The site on this DUF1330 domain-containing protein from Pseudomonadota posed a mixed chemical problem. A helix displaying proline, tyrosine and leucine lay beside strands and loops bearing arginine, glutamate and exposed backbone groups, so a binder had to cover nonpolar surface while making up for the water it displaced from polar atoms.

The target sequence was: MSKGYWIVRVSVTNPEGYPAYLQAAKPAFEKYGAHFVVRGGQYECMEGTARERNVVVEFADLATANACYQSPEYQAAKAVRQRHAEADFVIIEGA

The binder was a nanobody (VHH), with this starting sequence: EVQLQASGGGFVQPGGSLRLSCAASGALGSFYYMGWFRQAPGKEREFVSAIYSSSSGTHYYADSVKGRFTISRDNSKNTVYLQMNSLRAEDTATYYCAWTDLRSDDLGWQYWGQGTQVTVSS

The predicted pose of the binder on its target:
């Protein structure tokens, strides 16, 4: 069964409040077995444009990745995230 | 670990100026924020300003200080400055320097300095 992934590119607009999103999302990540493969690490923009914070989260499969996103726990955290950041958010099946 | 040393507080009359410094040491990393928060007696700690570590250096300000305070950074000294102009009595507070890389699961900002007192009074 292929893994499921979140690929999220984030521009932080309010760094004072962004940590509150991270804390609010923690129950969803624990419930759905989220594994951070990339979490705001050093990067270089080789082509095109990049946002300042880049995140890749691995889940057991695509269905689990979607369920985490749609969960009440994550949707509450999403409301916090959207007050403090702009993001391109993709859920995708792994190879 | 990140260690932060804030300094530069003092007494000043309304309309005056002060410059705060925050020297950082330890495992700072390449991509992080440093910022200033303040807390007046009987009030909750509030955000003042922040700066991102990249060369483009995005700056952030609370509405209450925008246009009066300027944040800046000297990367060679790992030091962040807060230039406070047109000071008012309501700016009286303990000012804390803080650091985060947004990679921890911890609540809020991860490392904090001891704080420096700013008192604006006639």
């Amino acid at each position: 069964m292929s893994k499921g992934y979140w690929i999220v590119r984030v521009s932080v607009t309010n760094p004072e409040g962004y940590p509150a999103y991270l804390q609010a999302a923690k129950p969803a990540f624990e419930k759905y077995g989220a594994h951070f493969v990339v979490r705001g690490g050093q990067y270089e923009c080789m082509e095109g444009t990049a946002r300042e914070r880049n995140v890749v989260v691995e889940f057991a499969d695509l269905a689990t990745a979607n369920a985490c996103y749609q969960s009440p726990e994550y949707q509450a955290a999403k409301a916090v995230r959207q007050r403090h950041a702009e993001a391109d958010f993709v859920i995708i099946e792994g190879a | 670990e990140v260690q932060l040393q804030a300094s530069g507080g003092g007494f000043v009359q309304p309309g005056g100026s002060l410059r705060l410094s925050c020297a950082a040491s330890g495992a700072l990393g390449s991509f992080y924020y440093m910022g200033w928060f303040r807390q007046a007696p009987g009030k909750e700690r509030e955000f003042v300003s922040a700066i991102y570590s990249s060369s483009s250096g995005t700056h952030y300000y609370a509405d209450s200080v925008k246009g009066r305070f300027t944040i800046s950074r000297d990367n060679s000294k790992n030091t962040v400055y807060l230039q406070m102009n047109s000071l008012r009595a309501e700016d009286t507070a303990t000012y804390y320097c803080a650091w985060t890389d947004l990679r921890s699961d911890d609540l809020g900002w991860q490392y904090w300095g001891q704080g420096t007192q700013v008192t604006v009074s006639s």

All structures and binding effects described here were predicted by computation, and none was measured. Residues were numbered sequentially along each chain, without an antibody numbering scheme. Each variant was built on and compared with the template, meaning the best design up to that point.

The first variant changed Ser104 to Arg in the binder's CDR3, where the serine only grazed target Leu22. The change was predicted to be tolerated, with no clear gain or loss, and the template was kept. The arginine likewise made only marginal contact with Leu22, and binder Leu107 lost its packing against target Gln23. The longer, charged side chain apparently found no partner.

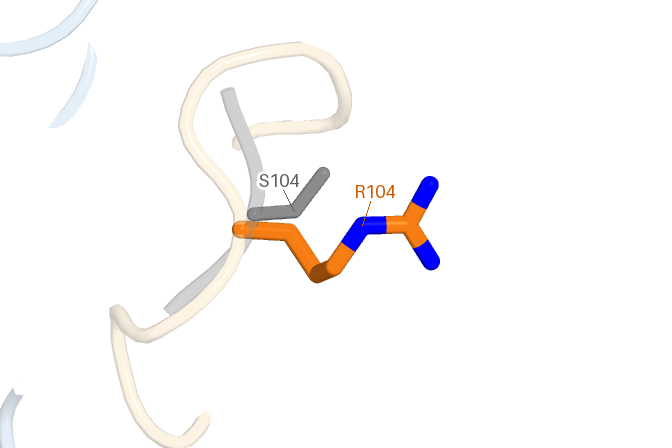
Ser104 to Arg is shown with the old side chain in gray and the new one in orange; target residues, blue in close-ups, were too distant to be drawn here. Each close-up shows one of several predicted models, with close polar atoms joined by dashes; only those that persist from model to model count as bonds in the text.

Phe31 to Arg in CDR1 was combined with Gly108 to Thr in CDR3. The phenylalanine rested against target Gln42 and Tyr43, while the glycine lay at the edge of target Pro19. The pair was predicted to be damaging, and no reliable binding arrangement was obtained. Lost aromatic packing or reduced backbone freedom could have been responsible, but the two changes were not separated.

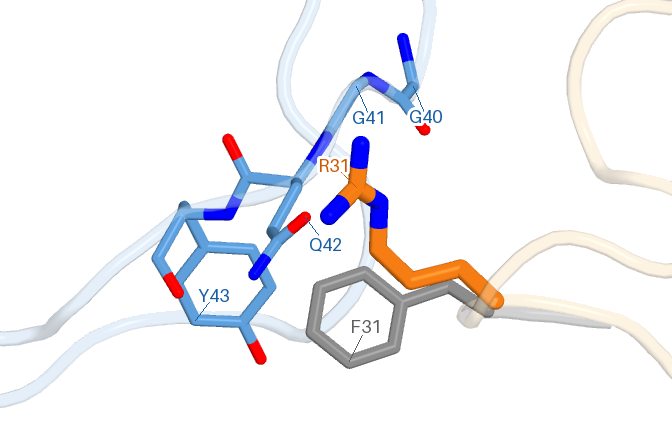
Phe31 to Arg is laid onto the template's pose, beside target Gly40, Gly41, Gln42 and Tyr43.

Another variant paired Tyr33 to Arg in CDR1 with Asp105 to Asn in CDR3. The tyrosine lay against target Pro15 and hydrogen-bonded to target Glu52, and the aspartate contacted target Lys26 and formed a salt bridge with target Arg39. This combination was predicted to be damaging. Its placement on the target was uncertain. Removing a negative charge from between two basic residues was one plausible cost, and losing the tyrosine was another.

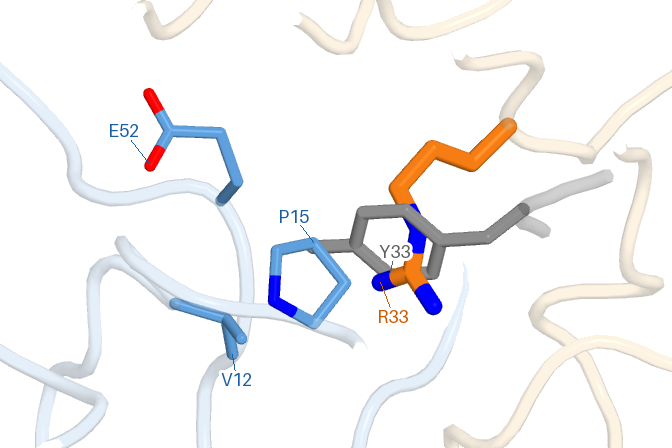
Tyr33 to Arg is shown with target Val12, Pro15 and Glu52.

Tyr33 to Phe, made alone, kept the binder ring that met target Pro15 and removed the hydroxyl that bonded to target Glu52. It was predicted to be damaging, and the complex could not be modelled with confidence. Because only the hydroxyl differed, the result suggested that this template relied on donating a hydrogen bond to the glutamate.

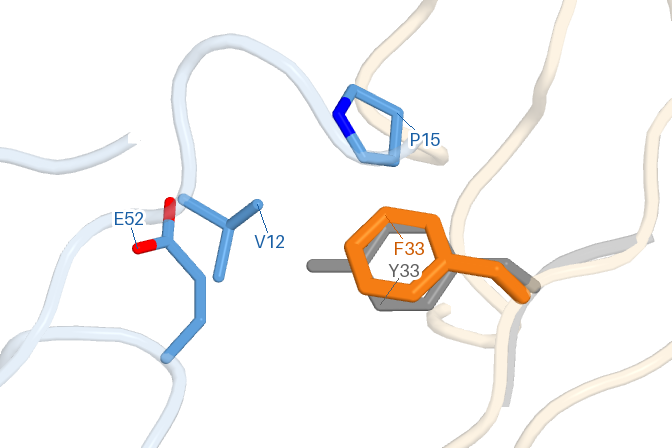
Tyr33 to Phe is shown with target Val12, Pro15 and Glu52.

Ser30 to Ile in CDR1 was tested with Leu102 to Ile in CDR3. The serine lightly touched target Gln42, whereas the leucine packed against target Tyr18 and Pro19 and made a backbone hydrogen bond to target Arg53. The pair was predicted to be strongly damaging, with no dependable pose. Isoleucine branches closer to the backbone than leucine and may have fitted the target helix poorly, although an effect of the change at position 30 could not be excluded.

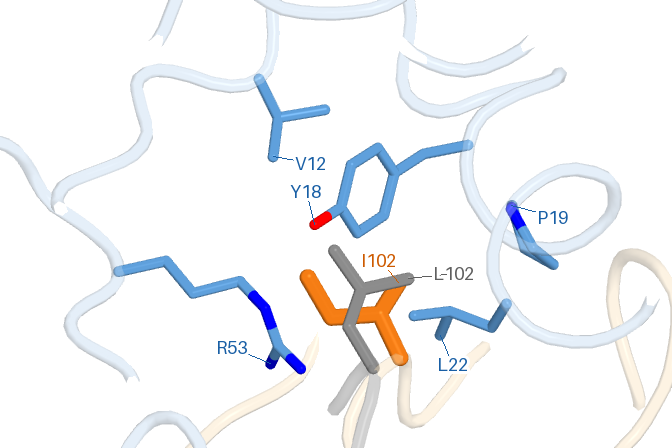
Leu102 to Ile is shown among target Val12, Tyr18, Pro19, Leu22 and Arg53.

Tyr33 to Val and Tyr52 to Ser replaced two binder rings, in CDR1 and CDR2 respectively. Both tyrosines contacted target Glu52, the former by a hydrogen bond and the latter by packing, and Tyr33 also covered target Pro15. Together the changes were predicted to be damaging. No trustworthy contacts could be assigned. Loss of the Tyr33 hydroxyl might have sufficed, as with phenylalanine, which left the effect of the serine unresolved.

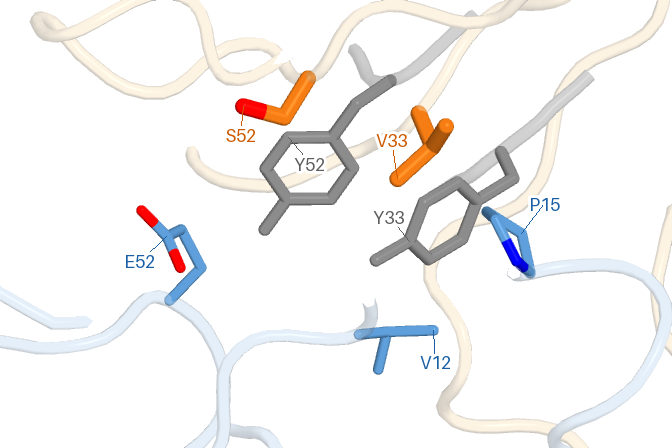
Tyr33 to Val and Tyr52 to Ser are shown with target Val12, Pro15 and Glu52.

Arg103 to Lys exchanged one basic residue for another in CDR3, where the arginine hydrogen-bonded to the backbone of target Arg39. The change was predicted to be damaging, and the binder could not be placed reliably. Positive charge alone appeared insufficient, perhaps because lysine lacks the reach and the flat array of hydrogen-bond donors that arginine offers.

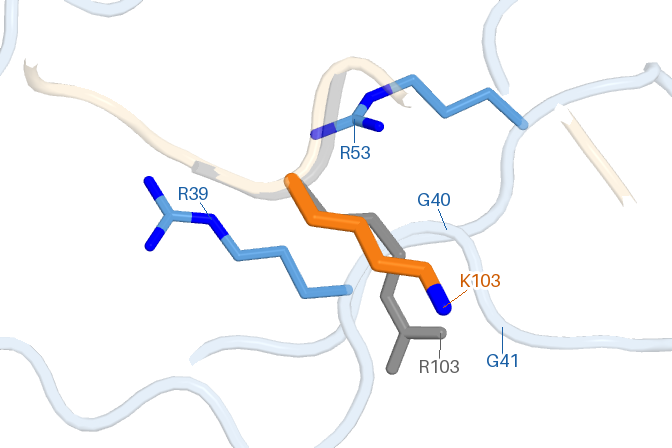
Arg103 to Lys is shown with target Arg39, Gly40, Gly41 and Arg53.

Leu107 to Pro altered a CDR3 residue that leaned on Gln23 in the target helix. The change was predicted to be advantageous, and this variant replaced the starting design as the template. Proline packed against the same glutamine, so the contacts did not explain the gain. Its ring restricts backbone rotation and may have held CDR3 in a shape suited to the site.

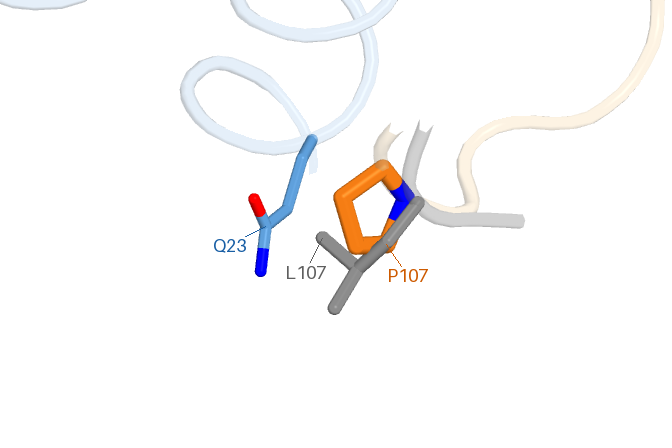
Leu107 to Pro is shown beside target Gln23.

Leu102 to Val and Gly108 to Trp were made together in CDR3. In this template the leucine lay against target Val12, Tyr18 and Pro19, with its backbone bonded to target Arg53, and the glycine skimmed Pro19. The combination was predicted to be strongly damaging and gave no well-defined complex. Valine, which branches near the backbone like isoleucine, may have underfilled the nonpolar patch, or tryptophan may have crowded the helix. Neither change was tested alone.

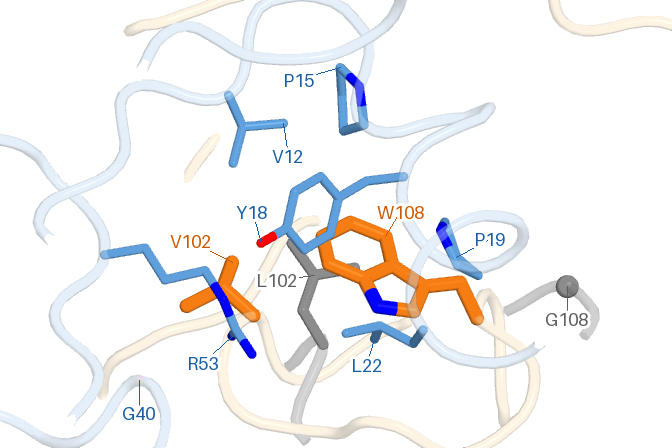
Leu102 to Val and Gly108 to Trp are laid onto the template's pose, with target residues including Val12, Tyr18, Pro19 and Arg53.

Tyr52 to Ser in CDR2 was next paired with Asp106 to Lys in CDR3. The tyrosine rested on target Glu52 and hydrogen-bonded to its backbone, while the aspartate made slight contact with target Pro19. This variant was predicted to be strongly advantageous, and both changes entered the template. The serine only brushed Glu52, and the lysine lay at the fringe of target Pro19 and Gln23.

The larger differences lay nearby. Binder Ser54 and Thr58 gained hydrogen bonds to target Glu52, and binder Phe31 gained packing against it while losing that with target Gln42. Binder Tyr33 gave up its bond to Glu52, and binder Trp109 its contact with target Glu16. Removing the bulky ring may have let the small CDR2 hydroxyls reach the glutamate and take over from Tyr33. The serine could not be credited alone, however, since it came with the lysine and had earlier been part of an unfavorable pair.

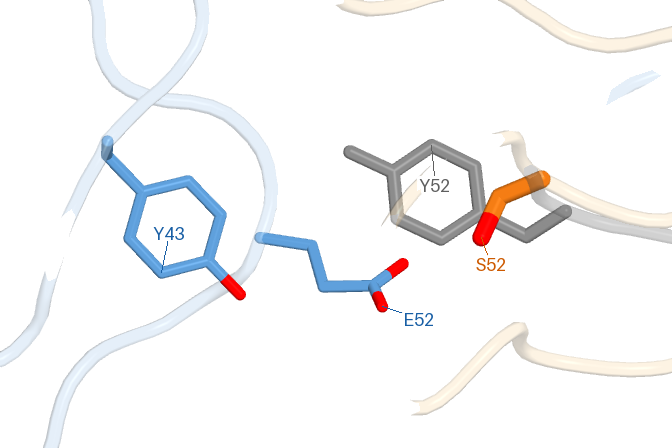
Tyr52 to Ser is shown with target Tyr43 and Glu52.

Leu102 to Phe placed an aromatic ring in CDR3, where the leucine now contacted target Tyr18, Pro19 and Arg53. The change was predicted to be advantageous and was carried into the template. Phenylalanine kept the backbone hydrogen bond to Arg53 and spread across target Val12, Pro15, Tyr18, Pro19 and Leu22. Framework Phe47 also replaced binder Tyr33 against Pro15. The broader side chain probably covered this nonpolar patch more completely.

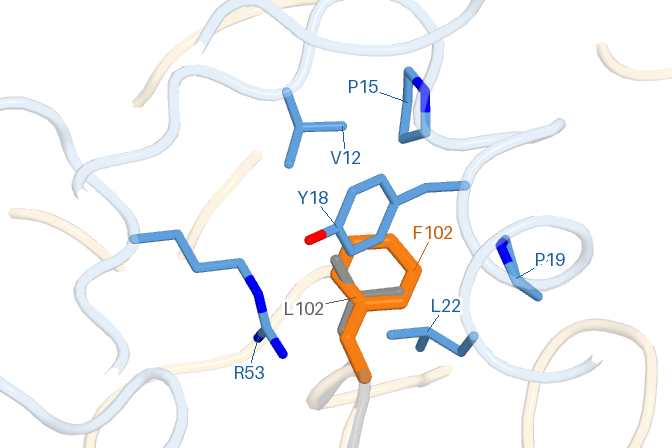
Leu102 to Phe is shown among target Val12, Pro15, Tyr18, Pro19, Leu22 and Arg53.

Phe102 to Ala put a methyl group in place of the binder ring that spanned the target patch from Val12 to Leu22. It was predicted to be strongly damaging, and the binding arrangement became uncertain. Alanine could in principle make the same backbone bond to target Arg53, so the loss pointed to side-chain packing as a major contribution of this position.

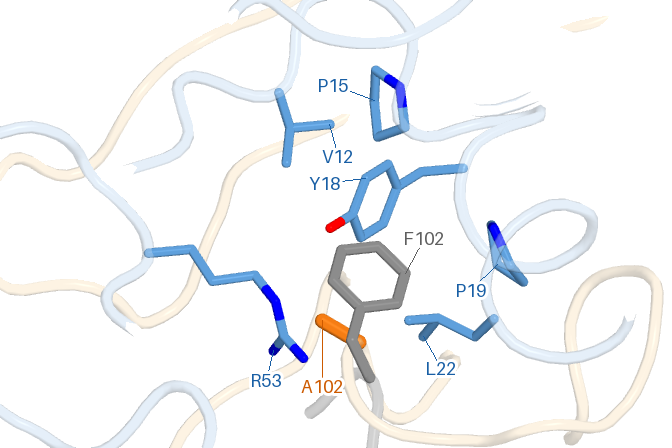
Phe102 to Ala is shown among target Val12, Pro15, Tyr18, Pro19, Leu22 and Arg53.

Ala50 to Leu enlarged a CDR2 residue that only just reached target Pro15. The change was predicted to be strongly damaging, and no credible placement emerged. Binder Phe47, Tyr60, Phe102 and Trp109 already surrounded that proline, so there may have been no room for a leucine.

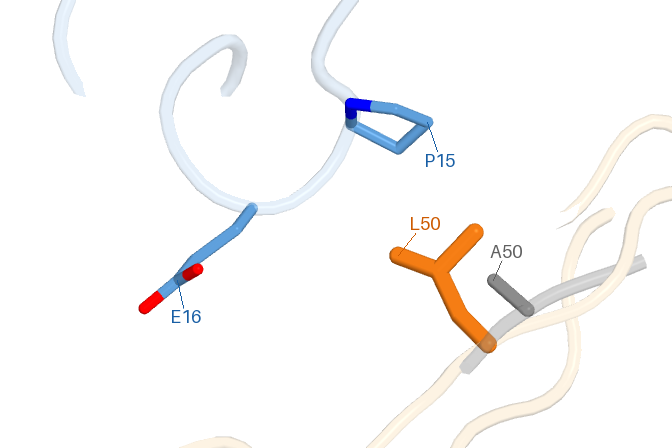
Ala50 to Leu is shown with target Pro15 and Glu16.

Phe102 to Arg substituted a long, charged side chain for the binder ring lying on target Val12, Pro15, Tyr18, Pro19 and Leu22. This variant was predicted to be strongly damaging, and its contacts could not be established. Size alone appeared inadequate: burying a positive charge on nonpolar surface, close to target Arg53, was probably costly.

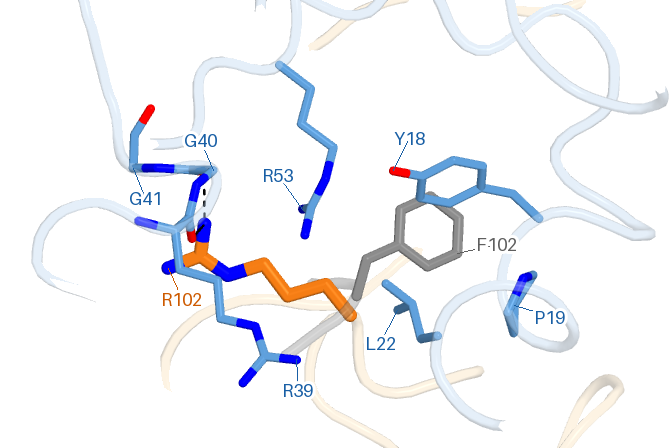
Phe102 to Arg is shown with target residues including Tyr18, Pro19, Leu22, Arg39 and Arg53.

Pro107 to Thr introduced a small polar residue in CDR3, where the proline by now only grazed target Gln23. The change was predicted to be strongly damaging. Threonine packed more fully against Gln23, but binder Trp109 lost its contact with target Pro19. This was consistent with the proline shaping the loop and thereby positioning its neighbors.

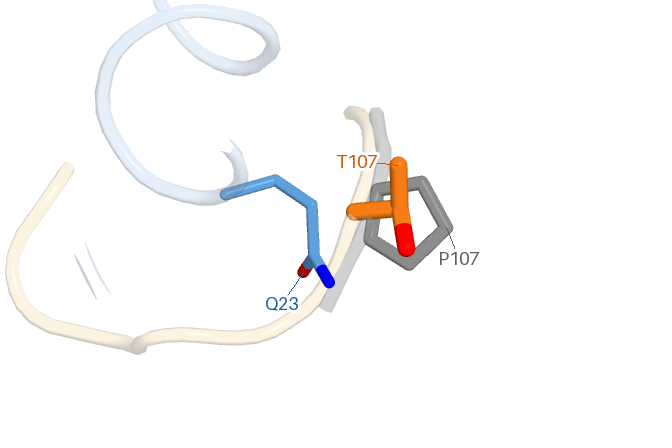
Pro107 to Thr is shown beside target Gln23.

Pro107 to Leu restored the binder's starting residue in place of the proline bordering target Gln23. It was predicted to be strongly damaging. Leucine settled against Gln23, and binder Trp109 again lost its packing with target Pro19. That a polar and a nonpolar replacement behaved alike suggested that proline's backbone constraint mattered more than contact with the glutamine.

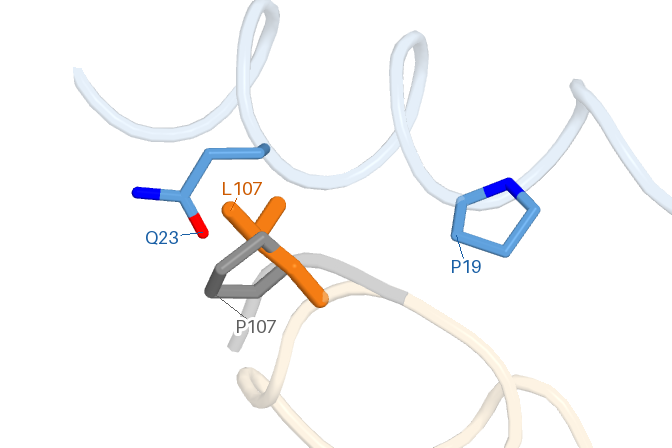
Pro107 to Leu is shown with target Pro19 and Gln23.

Arg103 to Trp replaced the CDR3 arginine that lay along target Arg39 and hydrogen-bonded with it, including to its backbone. The change was predicted to be strongly damaging. Tryptophan still rested on Arg39 but made no hydrogen bond to it. Binder Phe102 gained packing against target Arg53, whereas binder Ser30 lost its contact with target Gln42, and binder Phe31 and Ser54 lost theirs with target Glu52. Together with the lysine result, this suggested that arginine's hydrogen bonding helped seat the wider interface.

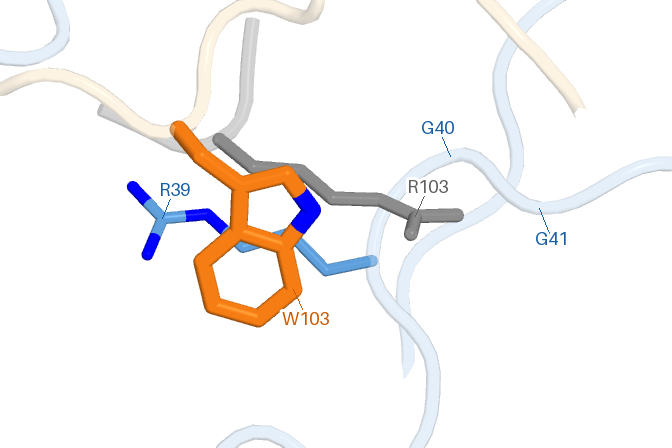
Arg103 to Trp is shown with target Arg39, Gly40 and Gly41.

The best design overall carried Tyr52 to Ser, Leu102 to Phe, Asp106 to Lys and Leu107 to Pro. Together these were predicted to be strongly advantageous relative to the start, and the interface was modelled with confidence.

Its sequence was: EVQLQASGGGFVQPGGSLRLSCAASGALGSFYYMGWFRQAPGKEREFVSAISSSSSGTHYYADSVKGRFTISRDNSKNTVYLQMNSLRAEDTATYYCAWTDFRSDKPGWQYWGQGTQVTVSS

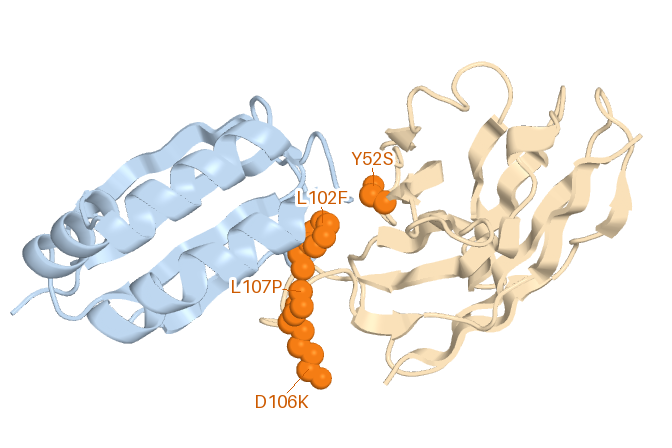
The final complex is shown with the target in pale blue, the binder in pale orange and the side chains that differ from the start as orange spheres.

The predictions favored an interface centered on CDR3, with phenylalanine at binder position 102 covering the nonpolar patch around target Tyr18 and Pro19, arginine at 103 bonding to the backbone of target Arg39, and proline at 107 probably setting the loop's shape. Target Glu52 was best served by small hydroxyl side chains, with binder Ser52, Ser54 and Thr58 all bonded to it in the final model, although the benefit of Ser52 was never separated from that of Lys106. That model also kept the salt bridge from binder Asp105 to target Arg39, binder Phe31 against target Gln42 and Glu52, and the rings of binder Phe37, Phe47, Tyr60 and Trp109 around target Pro15 and Glu16, none of which was changed alone. The predictions disfavored a very small or positively charged residue at 102, lysine or tryptophan at 103, added bulk at 50, loss of the proline at 107, and removal of the Tyr33 hydroxyl while the glutamate had no other donor from the binder.